A loop isoleucine stood out in the binding site of the target, a bacterial transcriptional regulator: side chains from the first and third helices of a 69-residue minibinder converged on it. The rest of the site comprised a short helix, several strands and neighbouring loops. All structures and binding effects described here came from computational modelling, and none was measured.

Target sequence: MPKLDLSQIEPHIGSNYPAPFDTPCKARSGLRLSEAGEVTQFGANLMTLSPGAWSSQRHHHSTEDEIVMIISGHPTLYESSTGVPLSPGDVTVHPMGNGIGHHMKNETDADVIYLVVGGRNPETDSAVYPDIDLDLPANGTPDRIYQHKDGTPY

Starting binder sequence: SEEERKKEKALRTASKLLAEAQYIYVESKDYKKVAELLDRAEAIYRKYGNNSIALAPVVAFKRQVAKKQ

The predicted pose of the binder on its target:
Amino acid sequence: MPKLDLSQIEPHIGSNYPAPFDTPCKARSGLRLSEAGEVTQFGANLMTLSPGAWSSQRHHHSTEDEIVMIISGHPTLYESSTGVPLSPGDVTVHPMGNGIGHHMKNETDADVIYLVVGGRNPETDSAVYPDIDLDLPANGTPDRIYQHKDGTPY
Amino acid sequence: SEEERKKEKALRTASKLLAEAQYIYVESKDYKKVAELLDRAEAIYRKYGNNSIALAPVVAFKRQVAKKQ
Repeated sequence: MPKLDLSQIEPHIGSNYPAPFDTPCKARSGLRLSEAGEVTQFGANLMTLSPGAWSSQRHHHSTEDEIVMIISGHPTLYESSTGVPLSPGDVTVHPMGNGIGHHMKNETDADVIYLVVGGRNPETDSAVYPDIDLDLPANGTPDRIYQHKDGTPY
Repeated sequence: SEEERKKEKALRTASKLLAEAQYIYVESKDYKKVAELLDRAEAIYRKYGNNSIALAPVVAFKRQVAKKQ
């Protein structure tokens, strides 16, 4: 069926980050639209951030671009310690390989809903987390493993 | 307006219910409690939400919780 029934998509609640980095992301959820529709060349997720939740740890990608469109609510975008408040209809773009970490926080008392679309290159992409002892390096397979920045496992 | 304020308050309540449900789902896995919170949030979104985009993730979450029970 080309029209997805969003209510039928199994949500991902929280994150897969190792503790303690999962804590700020516990009140988030995502519907993995691209997987539900068997779209393979890029990922697309409908994300819901409840009050206080982060979109992710601050990060940047080596081979996966990201575009975000705010559908509802007023998250704050952080690329540095200074936040940029966003509103419905706003779009943010995060080119691969530029080394600029980003994430959003819902610092309001209402839900945030956004669409994120990104490249899907799991064999070659690395995600770097500037603020914390966490790396997600490319390993030539789709099954990347979180590590300490020194390369040791969690 | 009073109607807009009532809607905003209700939607903030629904957001808090959803946040609590997400937290309990991840932390304690008390699926019965999660389902109760989601039922309440869903009722508010159906009454005061003017778009299906907010409702669909709640309904999806309820379906997932039902599978866990």

Each variant was made from the working design, the best one up to that point, and was compared with it.

## Variant 1: S15I

Binder S15, in helix 1, packed against target P51 and hydrogen-bonded to both the side chain and the backbone of target D111. Its swap to isoleucine was predicted to be strongly deleterious. The complex could no longer be modelled with confidence, so the new contacts were unknown. Isoleucine has no hydroxyl to offer the aspartate, and its branched side chain may also have crowded the loop.

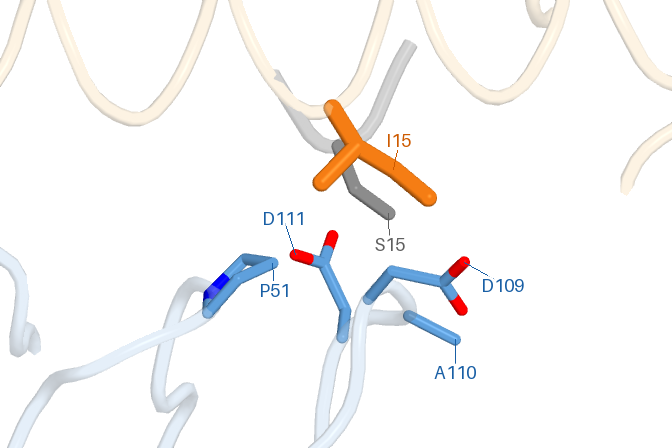
The S15I swap beside target P51, D109, A110 and D111, with the old side chain in gray, the new one in orange and target residues in blue. These views use one predicted model apiece and draw its polar contacts as dashes; some don't hold up in repeat predictions, and the text doesn't count them.

## Variant 2: R12N

One turn earlier in helix 1, binder R12 lay against target D109 and formed a salt bridge with it. R12N was neutral in silico, and the arginine was kept. The asparagine still touched D109 but, being uncharged, could not form the bridge. This suggested that the ion pair contributed little, as is common where water competes for charged groups.

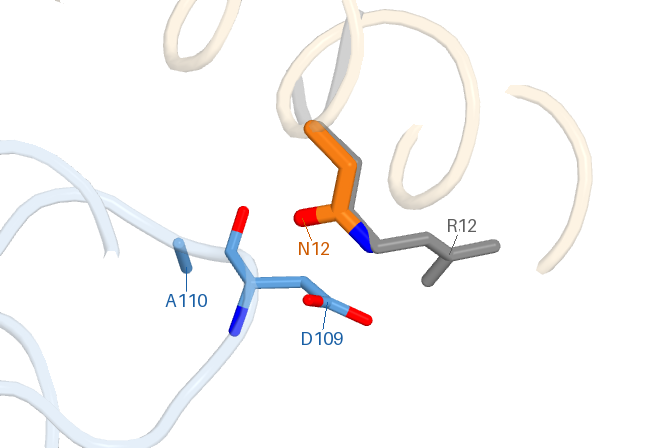
The R12N swap near target D109 and A110.

## Variant 3: A56N and F61V

Both swaps fell in helix 3 of the binder, where A56 rested on target L6 and F61 on target I13. The pair underperformed in silico and yielded no reliable binding arrangement. Asparagine may have been a poor polar neighbour for L6, and valine may have been too short to replace the aromatic ring, but their effects could not be separated.

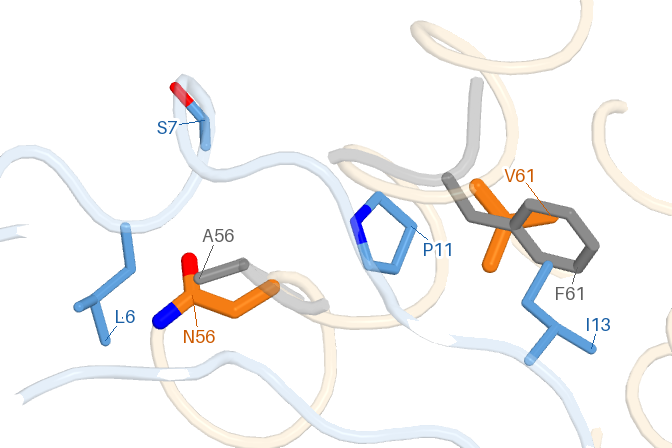
The A56N and F61V swaps with target L6, S7, P11 and I13.

## Variant 4: Q64R

Binder Q64, further along helix 3, packed on the target loop residues E10 and P11. Arginine in its place made no appreciable difference to predicted binding and was not adopted. It retained both contacts, adding a salt bridge to E10 and a hydrogen bond to the P11 backbone. The cost of ordering and desolvating a long, charged side chain may have offset these interactions.

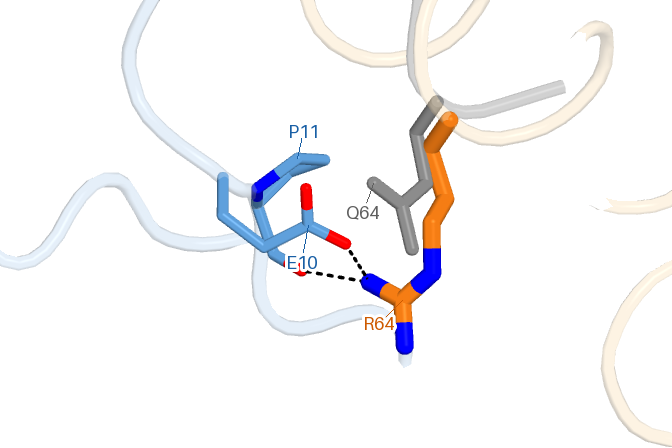
The Q64R swap beside target E10 and P11.

## Variant 5: F61M

This variant changed only binder F61, the ring that lay against target I13. Methionine was predicted to be deleterious, and the binder's placement again became uncertain. Although hydrophobic, methionine is flexible and lacks a broad, flat face. The ring may therefore have been needed to cover I13 or to brace the binder's own helices, which would also fit the earlier result with valine.

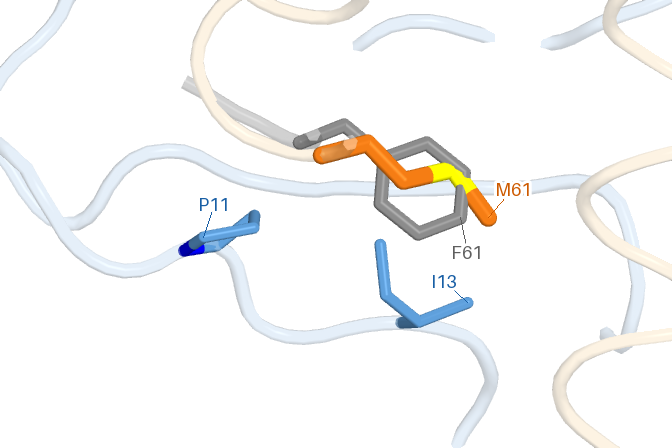
The F61M swap near target P11 and I13.

## Variant 6: V26L

Binder V26, in helix 1, touched target I13 and K26. The leucine variant outperformed the starting design in silico and became the working design. Leucine had the same partners, but its longer reach probably improved packing against the isoleucine and the hydrocarbon stem of the lysine; it also favors a helix more than valine does. Elsewhere, the salt bridge from binder K67 to target E10 disappeared without preventing the gain.

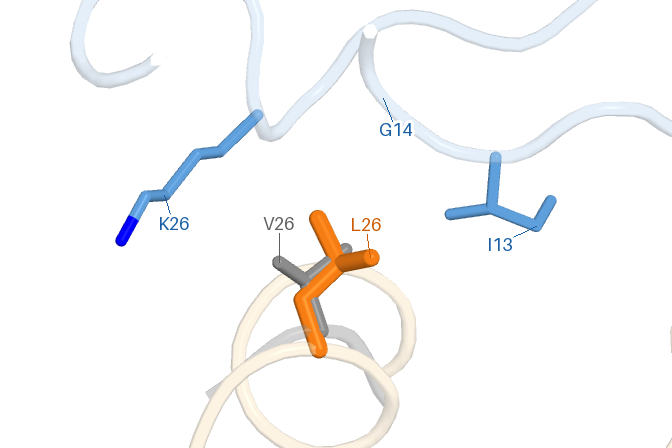
The V26L swap among target I13, G14 and K26.

## Variant 7: E27D

The adjacent binder residue, E27, both packed on target K26 and formed a salt bridge with it. Shortening it to aspartate was predicted to be beneficial, and the swap was carried forward alongside V26L. D27 kept the bridge but lost the packing contact. A shorter side chain might have held the charge in place with less loss of freedom, although the contacts alone did not explain the improvement.

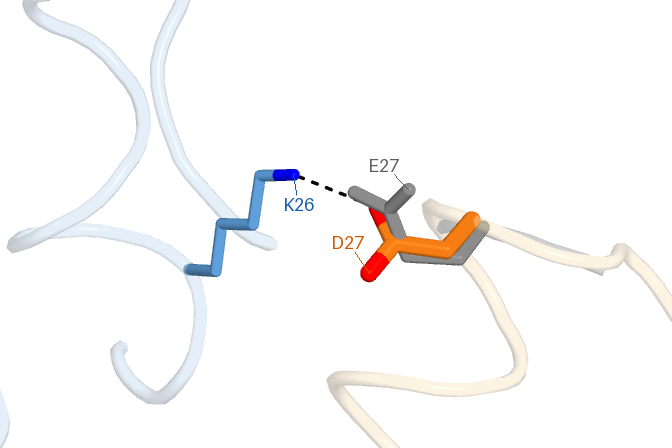
The E27D swap opposite target K26.

## Variant 8: I53V

In the working design, binder I53 of helix 3 sat on a hydrophobic patch formed by the target strand residues L46, I71 and I113. Trimming it to valine proved neutral in silico, so isoleucine remained. Valine reached the same residues, suggesting that a branched nonpolar side chain suited the patch whether or not it carried the extra carbon.

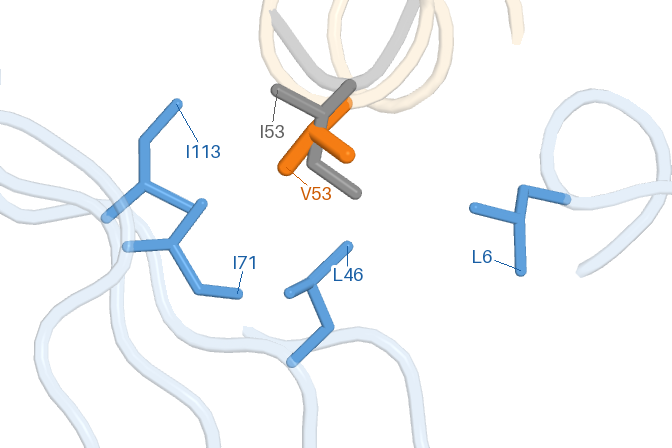
The I53V swap with target L6, L46, I71 and I113.

## Variant 9: Q22Y and Y25L

Binder Q22 packed on target I13 and A27 and hydrogen-bonded to target S50, while binder Y25, a turn further along helix 1, also touched I13. Swapped together to tyrosine and leucine, they gave a variant that underperformed by a wide margin in silico.

Y22 kept the packing, added contact and a hydrogen bond with target S29, and lost the bond to S50. L25 still touched I13, and binder Q64 gained a hydrogen bond to the backbone of target P11. A bulky ring may have fitted poorly in the glutamine's place, or leucine may have covered I13 less well; neither swap was tested alone.

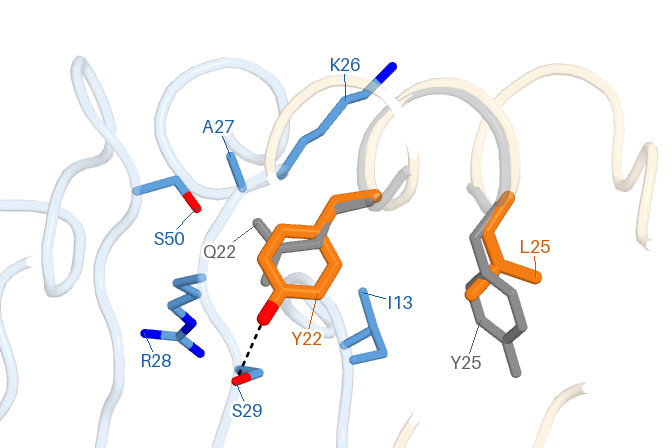
The Q22Y and Y25L swaps near target I13, K26, A27, R28, S29 and S50.

## Variant 10: S15H

Histidine was placed at binder position 15, where serine touched target P51 and bonded to the side chain and backbone of D111. The swap was predicted to be deleterious. H15 packed on P51, A110 and D111 and kept a hydrogen bond to the aspartate side chain, but the backbone bond was gone. The extra packing apparently could not replace the close fit of a small hydroxyl.

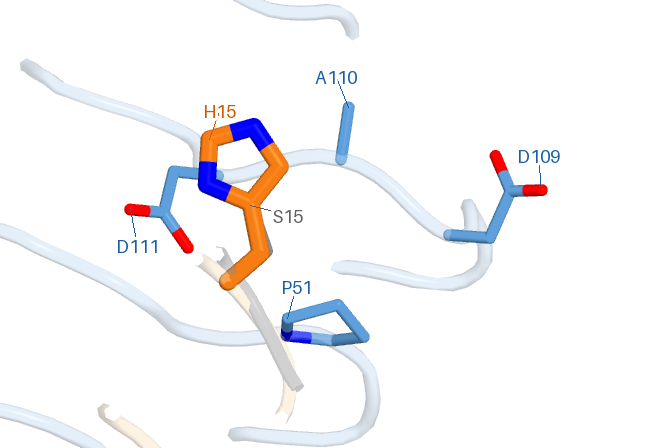
The S15H swap beside target P51, D109, A110 and D111.

## Variant 11: A60L

Binder A60, in helix 3, lay against target S7 and P11. With leucine there, the design underperformed severely in silico, and no dependable model of the complex emerged. An alanine that already touches the target implies a close approach, so the larger side chain probably kept the helix from seating.

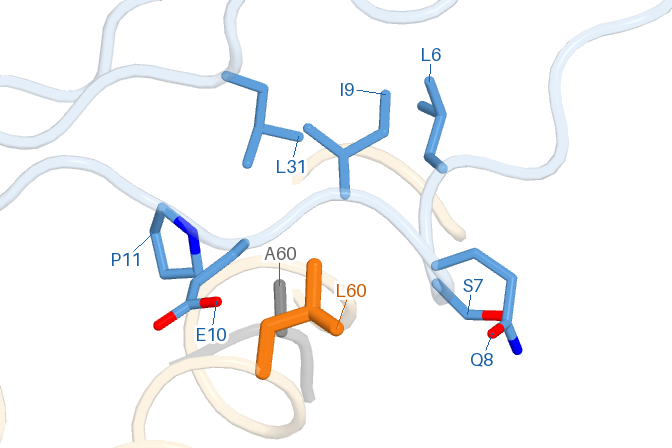
The A60L swap facing target residues L6 to P11 and L31.

## Variant 12: S15N

Asparagine was also tried in place of binder S15, the neighbour of target P51 and hydrogen-bonding partner of D111. A strongly deleterious effect was predicted. N15 touched D111 but made neither hydrogen bond and lost P51. Polarity alone thus seemed insufficient: isoleucine, histidine and asparagine are all larger than serine, and none was seen to reproduce its bonding to the loop.

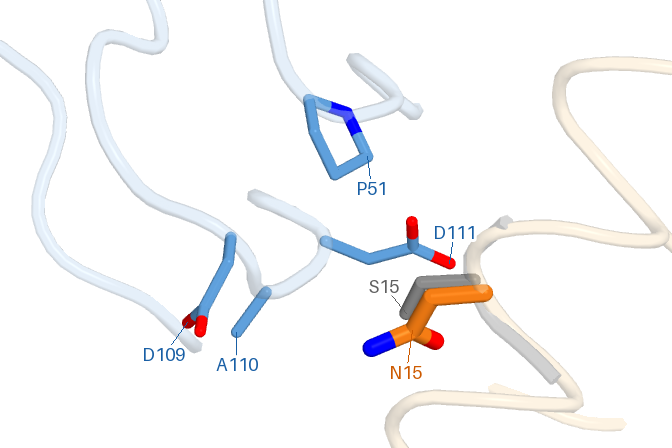
The S15N swap near target P51, D109, A110 and D111.

## Variant 13: V59L

Binder V59 contacted S7 in the target's short helix. Its swap to leucine was predicted to be neutral, and the working design stayed as it was. L59 likewise touched only S7, a small polar residue that presumably offered little additional surface for a larger hydrophobic group.

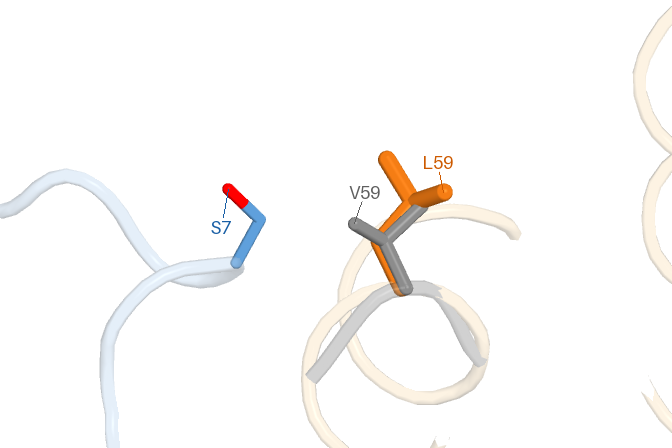
The V59L swap beside target S7.

## Variant 14: Q64L

Binder Q64, which packed on target E10 and P11, was changed to leucine. This variant outperformed the working design in silico and replaced it. L64 retained both contacts, and the salt bridge between binder K67 and target E10 returned. Since arginine had added polar interactions here to no benefit, nonpolar packing on the proline ring and the glutamate's stem was a plausible explanation, perhaps helped by the restored bridge.

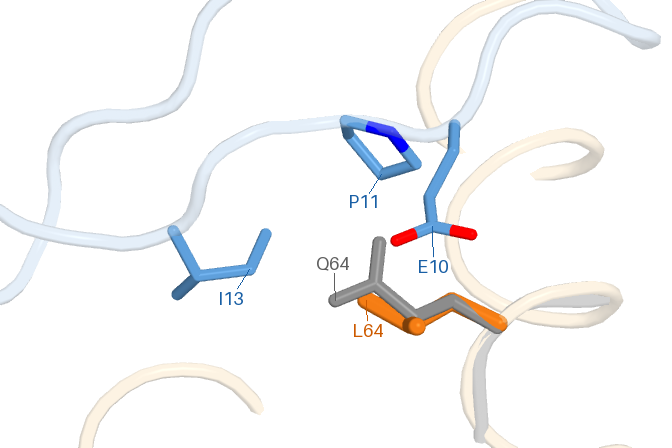
The Q64L swap with target E10, P11 and I13.

## Variant 15: L18F and V59L

Binder L18, in helix 1, only grazed target T48, S50 and D111, while binder V59 rested on target S7. The combination of L18F and V59L was predicted to be beneficial, and both swaps entered the working design.

F18 made only light contact with target S29, T48 and S50, L59 stayed on S7, and binder Q22 gained a hydrogen bond to the backbone of target R28. The ring may have filled space or adjusted the seating of helix 1. V59L had been neutral in an earlier background, but L18F was never tested alone, so the gain could be assigned only to the pair.

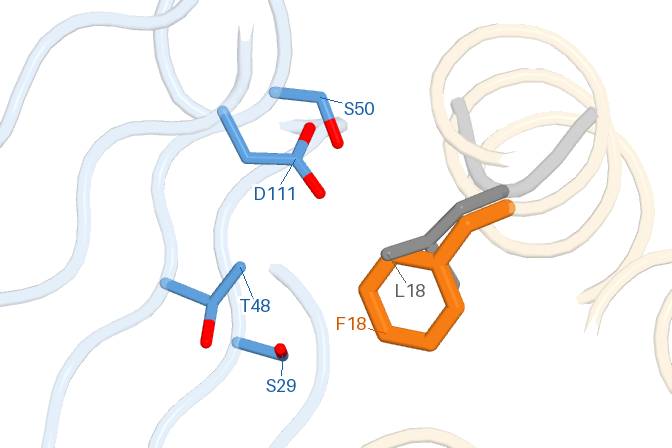
The L18F swap near target S29, T48, S50 and D111.

## Variant 16: P57N

Binder P57, in helix 3, made marginal contact with target T48. Asparagine left predicted binding essentially unchanged and was not retained. N57 hydrogen-bonded to T48, while binder D27 and A56 gained packing on target K26 and S7, respectively. However, binder R12 lost its packing on target D109, and the hydrogen bonds from binder Q22 to target R28 and from binder Y45 to target D111 disappeared. These gains and losses may have cancelled.

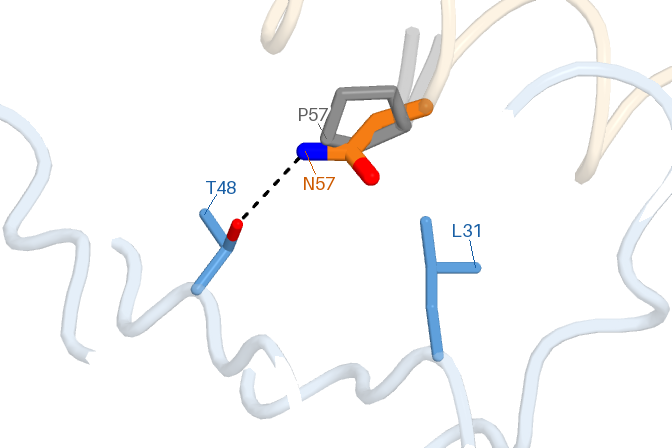
The P57N swap near target L31 and T48.

## Variant 17: A60S

Serine replaced binder A60, the small residue set against target S7 and P11. In silico the swap was neutral, and alanine was kept. S60 preserved both contacts without adding a hydrogen bond. Taken with the leucine result, this suggested that size mattered more here than polarity.

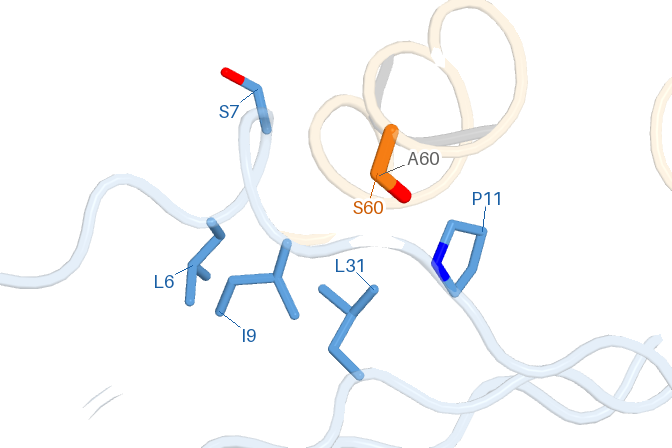
The A60S swap with target L6, S7, I9, P11 and L31.

## The resulting design

The best design carried L18F, V26L, E27D, V59L and Q64L. It far outperformed the starting design in silico, and its interface was modelled with confidence.

Final binder sequence: SEEERKKEKALRTASKLFAEAQYIYLDSKDYKKVAELLDRAEAIYRKYGNNSIALAPVLAFKRLVAKKQ

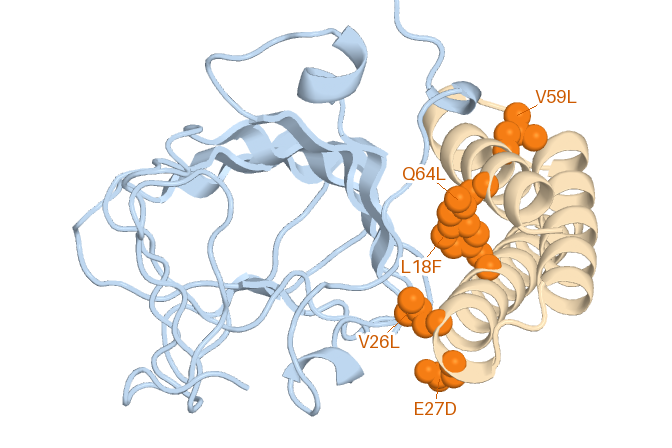
The whole final complex, with the target in pale blue, the binder in pale orange and the side chains that differ from the start as orange spheres.

## What the predictions favored

The predictions favored a binder that enclosed target I13 with Q22, Y25, L26 and F61. Leucine was preferred to valine at binder position 26 and the aromatic ring to methionine at 61, while changing Q22 and Y25 together was costly. Binder S15 supplied a small hydroxyl for target D111, and position 60 called for alanine or serine against target S7 and P11.

Around these positions, the models preferred leucine at binder 64, over target E10 and P11, and aspartate at binder 27, opposite target K26. F18 and L59 were favored as a pair. Either isoleucine or valine at binder 53 served the target's hydrophobic strand patch, and the swaps tried alone at 12, 57 and 59 were tolerated.

The changes to avoid were larger side chains at binder 15, bulk at 60 and loss of the ring at 61. Extra salt bridges or hydrogen bonds did not by themselves ensure better predicted binding, which appeared to depend more on each side chain fitting the space available.